Researcher: The target is a clan AA aspartic protease from an unclassified Bacteroidota, possibly just one domain of it: MKLKSYKIPLEIIEMDGDGYHLLVKCKINKLKNCNLVIDTGASKTVFDKSAIFDFVEIIENDQELHSAGINADFMESYFCNIKNLTIVDFKINNFQSVLIDLTNINELYLKTINKKLTGLIGGDFLMEYNAVIDYKKKILKLSY

The starting binder is a nanobody, numbered sequentially along its chain: EVQLVESGGGLVQAGGSLRLSCVASGIEYINDFMAWYRQPPGNERDWVATIASSFKAYADSVKGRFTVSRDNAKNTLYLQMNSLEPEDTATYYCWDILRRIWGQGTLVTVSS

Structure prediction before any mutation:
Amino acid sequence: MKLKSYKIPLEIIEMDGDGYHLLVKCKINKLKNCNLVIDTGASKTVFDKSAIFDFVEIIENDQELHSAGINADFMESYFCNIKNLTIVDFKINNFQSVLIDLTNINELYLKTINKKLTGLIGGDFLMEYNAVIDYKKKILKLSY
Amino acid sequence: EVQLVESGGGLVQAGGSLRLSCVASGIEYINDFMAWYRQPPGNERDWVATIASSFKAYADSVKGRFTVSRDNAKNTLYLQMNSLEPEDTATYYCWDILRRIWGQGTLVTVSS
């Protein structure tokens, strides 16, 4: 079976005191000019609740969350559906994911490099799309 | 079957410290998206801290006093609690965010 290949521009940015961070630009439904950080140490791809909650479909059942005894005002995570996730020219329809509170990390990216961080790409995504991270060419290669 | 078991709770005087542990069984390792919650007597569970891969977040009430960490070699999630106050008295639970599994809880009592 022949895989279709996409080359995504990879931004490699030195964060003072925190090494090099690997960013890709994305669009999440109608929300433009977003960034995802590649985190090969993360098992799952997750998105920042504070950044995208109003732009995605929440697929949580409030009854299920209430029965678990979680205070709704301090809800830490949500399951969501992203109808259209676009990473430059790579497009995924109906991407199901988890929102978690990444406010502190988002604020760091805004303050330090003036970029909106909306999530992190973890090993689940990287494995599913056969990712190759090319530091020399500054490309994330995806195929499927 | 995955189970989470907390330990390290107990009675401590105000200003003291405790280290809570959460050990996962039924899987090879505790995952990288975990949280701590606490339930004060007669109240609902409140969020305390989250570890998401290399990123950490804390409730305002515990910032600077509590530290969440994970030791993959020991399959253990930790909550280091310093400068404890009576308002920190609660049953503390670990929470697996992705699997949506609660631990059994461990009681922390902070006396004045």

Modeller: The structures, and every verdict on whether binding rises, falls or holds, are computed rather than measured.

Researcher: The first round combines F55A and R100M. Binder F55 rests against target I105 and L120, while binder R100 forms a salt bridge with target E60 and touches F79. Tell me whether the variant gains or loses predicted affinity.

Modeller: It loses a great deal, and no reliable pose emerges. Removing a hydrophobic ring and a positive charge could each hurt, but this round cannot separate them.

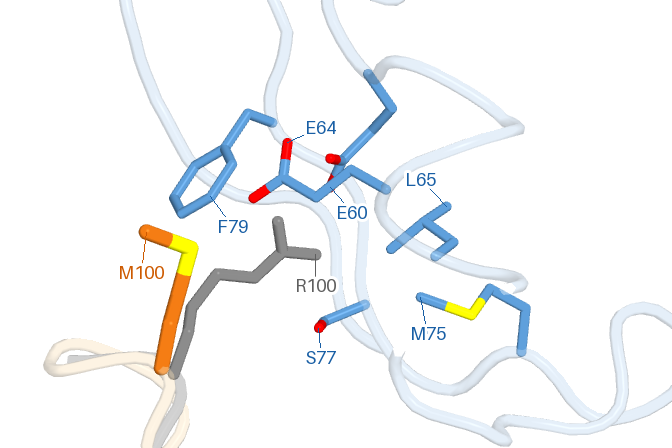
R100M laid onto the earlier pose near target E60 and F79, with the old side chain gray, the new one orange and target residues blue. Here and below, any dashes link polar atoms that lie close in one sampled model; the discussion ignores those that don't recur across predictions.

Researcher: True or false: R100Y, replacing that same arginine in the starting design, changes predicted binding very little.

Modeller: False; it deteriorates, and the binder's placement is uncertain. Tyrosine is rigid and uncharged, probably a poor substitute beside acidic target E60.

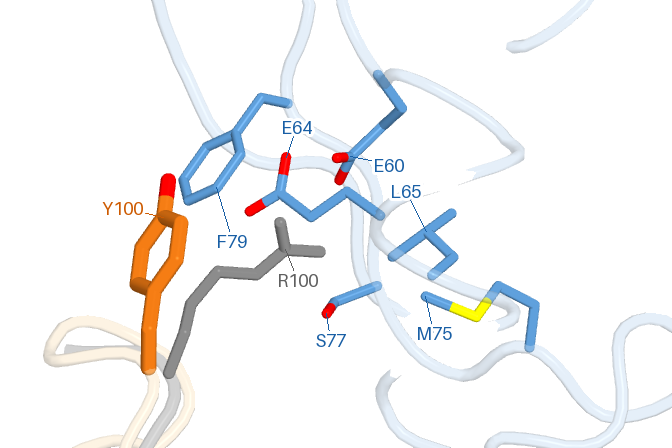
R100Y laid onto the earlier pose near target E60, S77 and F79.

Researcher: Binder A57, in CDR2, grazes target N104. Does A57H weaken or strengthen the modelled association?

Modeller: It does neither. Histidine reaches target D101, but that contact apparently adds little, so the starting design remains the current lead.

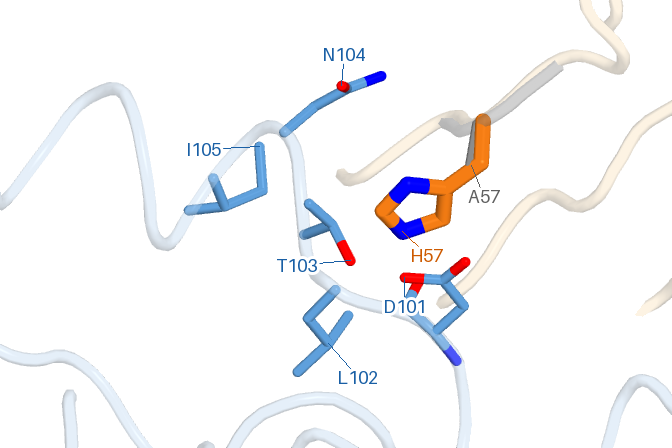
A57H with target D101 and N104.

Researcher: Binder A52, also in CDR2, only brushes target I100. What's A52V likely to do to binding?

Modeller: Likely enhance it, and this becomes the current lead. Valine packs against target I100 and L102, so its extra methyl groups probably fill hydrophobic space that alanine leaves open.

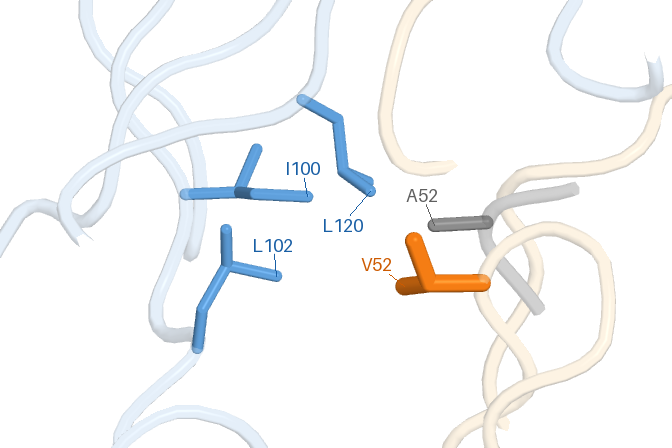
A52V with target I100, L102 and L120.

Researcher: Binder F33, in CDR1, lies against target K44, V46 and I100. Is F33K expected to increase affinity?

Modeller: No; a large decrease is expected, with no dependable pose. Lysine would bring a charge onto a greasy patch beside the target's own lysine, which plausibly explains the loss.

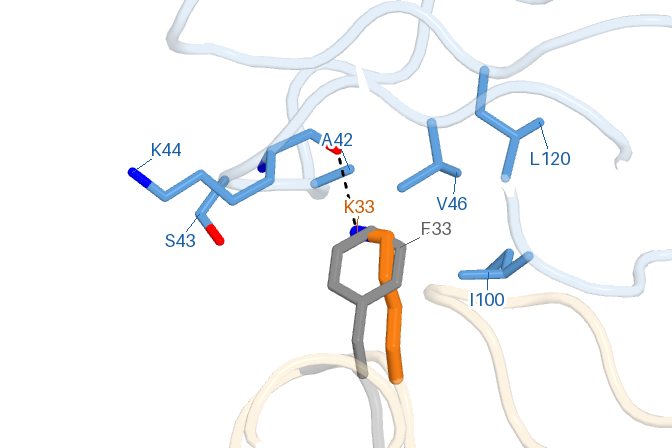
F33K with target K44, V46 and I100.

Researcher: In the current lead, binder R100 of CDR3 forms salt bridges with target E60 and D62 and hydrogen bonds with S77. Tell me whether R100K gains or loses predicted affinity.

Modeller: Neither, so arginine stays. Lysine keeps a hydrogen bond to the target S77 backbone but drops the salt bridges, while binder framework contacts rearrange around target F74 to E76. Since tyrosine fares worse, a flexible, positive side chain may matter more than those particular bridges.

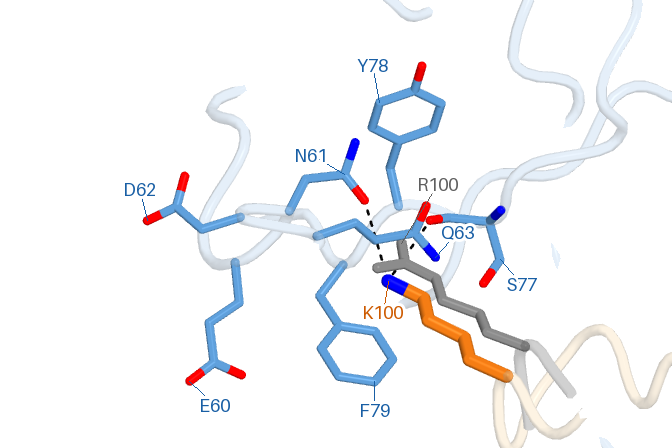
R100K with target E60, D62 and S77.

Researcher: Binder S53, in CDR2, hydrogen bonds to target D39 and touches A42. True or false: S53T changes predicted binding very little.

Modeller: False; it deteriorates. Threonine keeps the hydrogen bond and adds packing against target D39, so lost contacts don't explain it. The extra methyl may crowd a tight spot.

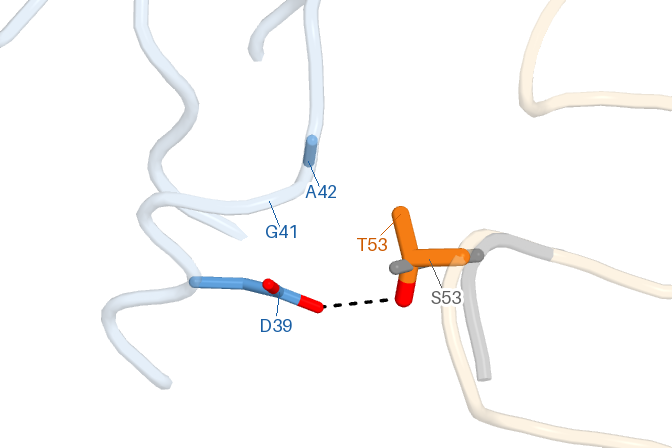
S53T with target D39, G41 and A42.

Researcher: Does S53G, removing that serine's hydrogen bond to target D39, weaken or strengthen the modelled association?

Modeller: It strengthens it, giving a new current lead. Glycine makes only light contact, but the backbone of binder S54 now bonds to target D39, and binder D32 packs against target A42 and S43. Some contacts with target E76 and S77 go. Dropping the side chain probably lets the loop settle closer.

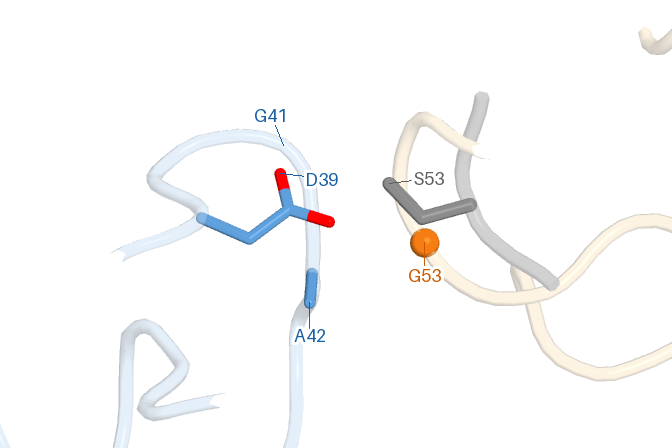
S53G with target D39, G41 and A42.

Researcher: Binder I30, in CDR1, has no lasting contact with the target. What's I30K likely to do to binding?

Modeller: Likely nothing. Lysine touches target S43, apparently to little benefit, and isoleucine stays.

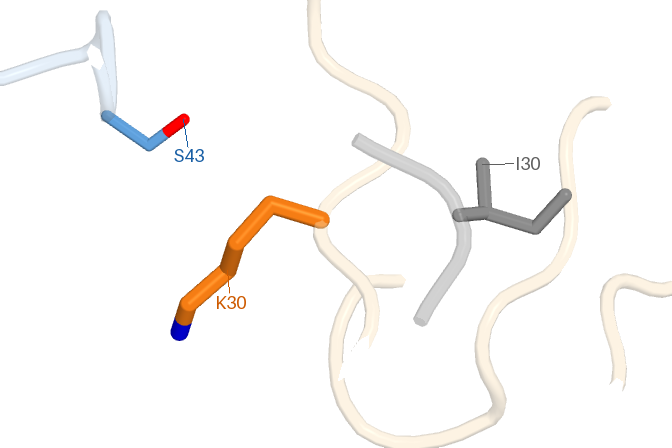
I30K beside target S43, with the old binder laid onto the new pose.

Researcher: This round pairs W95K and R100K in CDR3. Binder W95 packs against target F74, and R100 now only skims target L65, E76 and S77. Is the pair expected to increase affinity?

Modeller: Yes, an increase is expected, and both mutations join the current lead. K95 forms a salt bridge with target D73, and K100 bonds to the target S77 backbone. In the binder framework, Y37 bonds to target D73 and W47 picks up F74. The new salt bridge is a tempting explanation, since R100K was neutral in an earlier lead, but W95K is not tested alone.

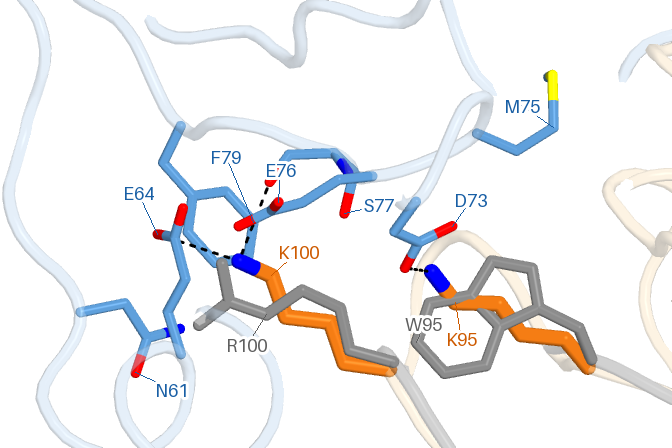
W95K and R100K with target D73, M75 and S77.

Researcher: Binder F55 now nestles among target H21, V37, I105, Y109 and L120. Tell me whether F55L gains or loses predicted affinity.

Modeller: It loses affinity. Leucine retains only target I105 and L120, the pose shifts, and binder Y37 loses its bonds to target D73 and M75. The pocket seems to need the ring's size and shape as well as its hydrophobicity.

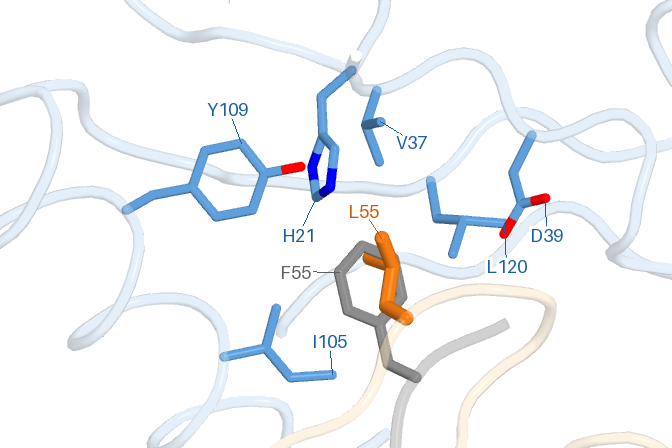
F55L with target H21, V37, I105, Y109 and L120.

Researcher: Now S54T together with F55L, in that same pocket. Binder S54 bonds to target D39 through both backbone and side chain. True or false: compared with the current lead, the pair changes predicted binding very little.

Modeller: False; it deteriorates sharply. Leucine again makes fewer contacts and the pose moves. Threonine keeps both bonds and presses against target D39 and G41. The drop exceeds that of F55L alone, suggesting threonine adds its own cost.

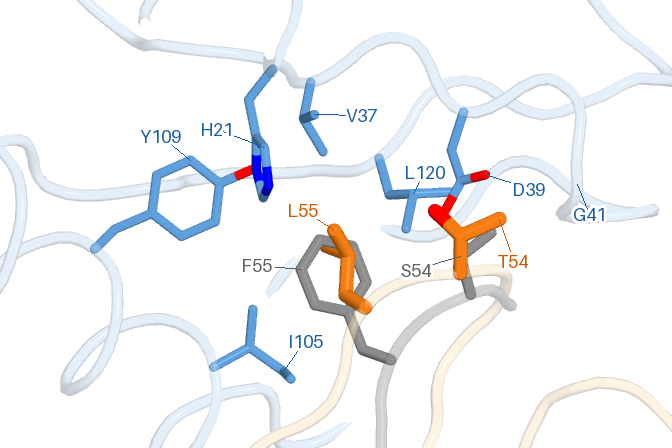
S54T and F55L with target D39, G41, I105 and L120.

Researcher: Does S54T alone, at that serine bonded to target D39, weaken or strengthen the modelled association?

Modeller: It weakens it greatly. Both hydrogen bonds survive, and binder T50 loses touch with target M75, which hardly explains so large a drop. The added methyl against target D39 and G41 may strain the loop.

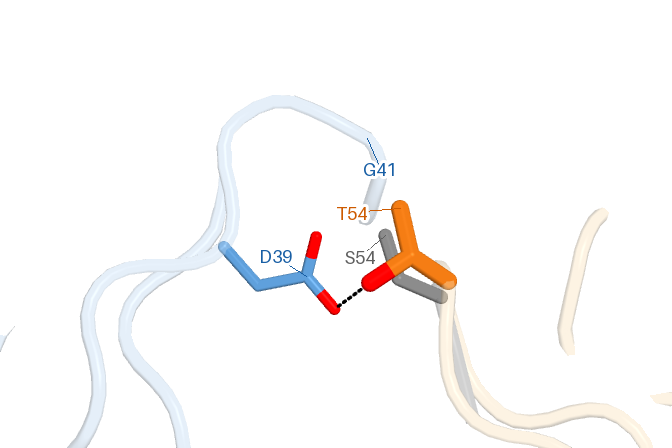
S54T with target D39 and G41.

Researcher: Binder G53 lightly touches target D39, G41 and A42. What's G53L likely to do to binding?

Modeller: Likely diminish it severely, and no convincing pose is found. Glycine beats serine here, while threonine and leucine both lose, which suggests very little room.

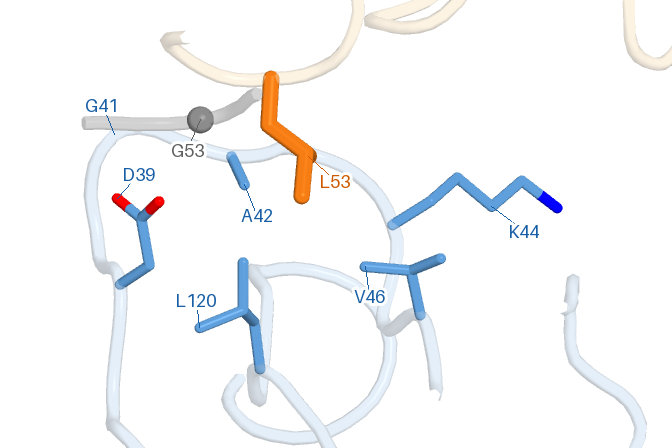
G53L with target D39, G41 and A42.

Researcher: Binder I30 still makes no steady target contact. Is I30K expected to increase the affinity of the current lead?

Modeller: No; a decrease is expected. Lysine makes no steady contact either, so the contacts offer no explanation. A mutation that is neutral in one lead need not be neutral in another.

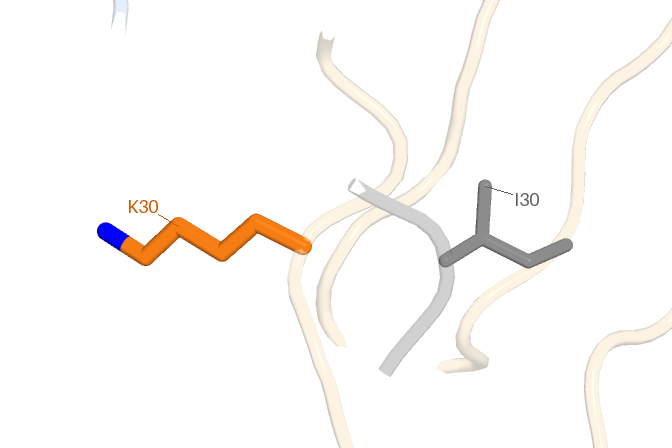
I30K, with the old binder laid onto the new pose and no target residue close enough to draw.

Researcher: Which design comes out best overall?

Modeller: The one carrying A52V, S53G, W95K and R100K. It has a confidently modelled interface and is predicted to bind far better than the start: EVQLVESGGGLVQAGGSLRLSCVASGIEYINDFMAWYRQPPGNERDWVATIVGSFKAYADSVKGRFTVSRDNAKNTLYLQMNSLEPEDTATYYCKDILRKIWGQGTLVTVSS

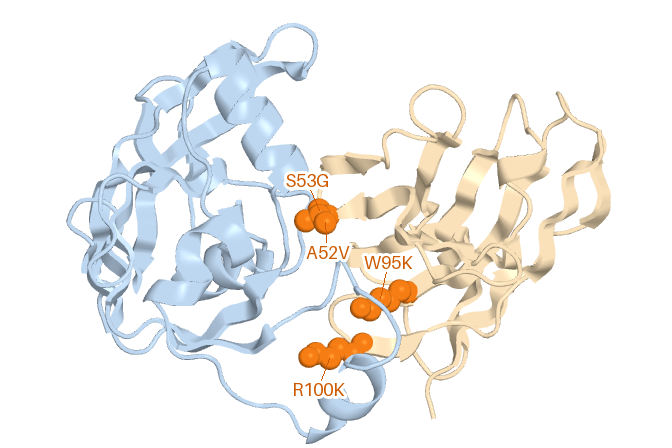
The final complex, with the target pale blue, the binder pale orange and the changed side chains as orange spheres.

Researcher: What does this target want from a binder?

Modeller: The predictions favor hydrophobic side chains at three binder positions: phenylalanine at 33 against target V46 and I100, valine at 52 beside I100, and phenylalanine at 55 in the pocket around I105, Y109 and L120. Near target D39 they favor very small residues, with glycine at binder 53 and a hydrogen-bonding serine at 54.

In CDR3, they favor lysines at 95 and 100 as a pair, facing target D73 and the S77 backbone. Binder D32 bonding to target S43, and binder Y37 to target D73 and M75, also support the modelled interface, though neither is varied.

The changes predicted to cost affinity, and so to avoid, are added bulk at binder 53 or 54, lysine at 33, a smaller side chain at 55 and tyrosine at 100. Histidine at 57 and lysine at 30 bring no predicted gain.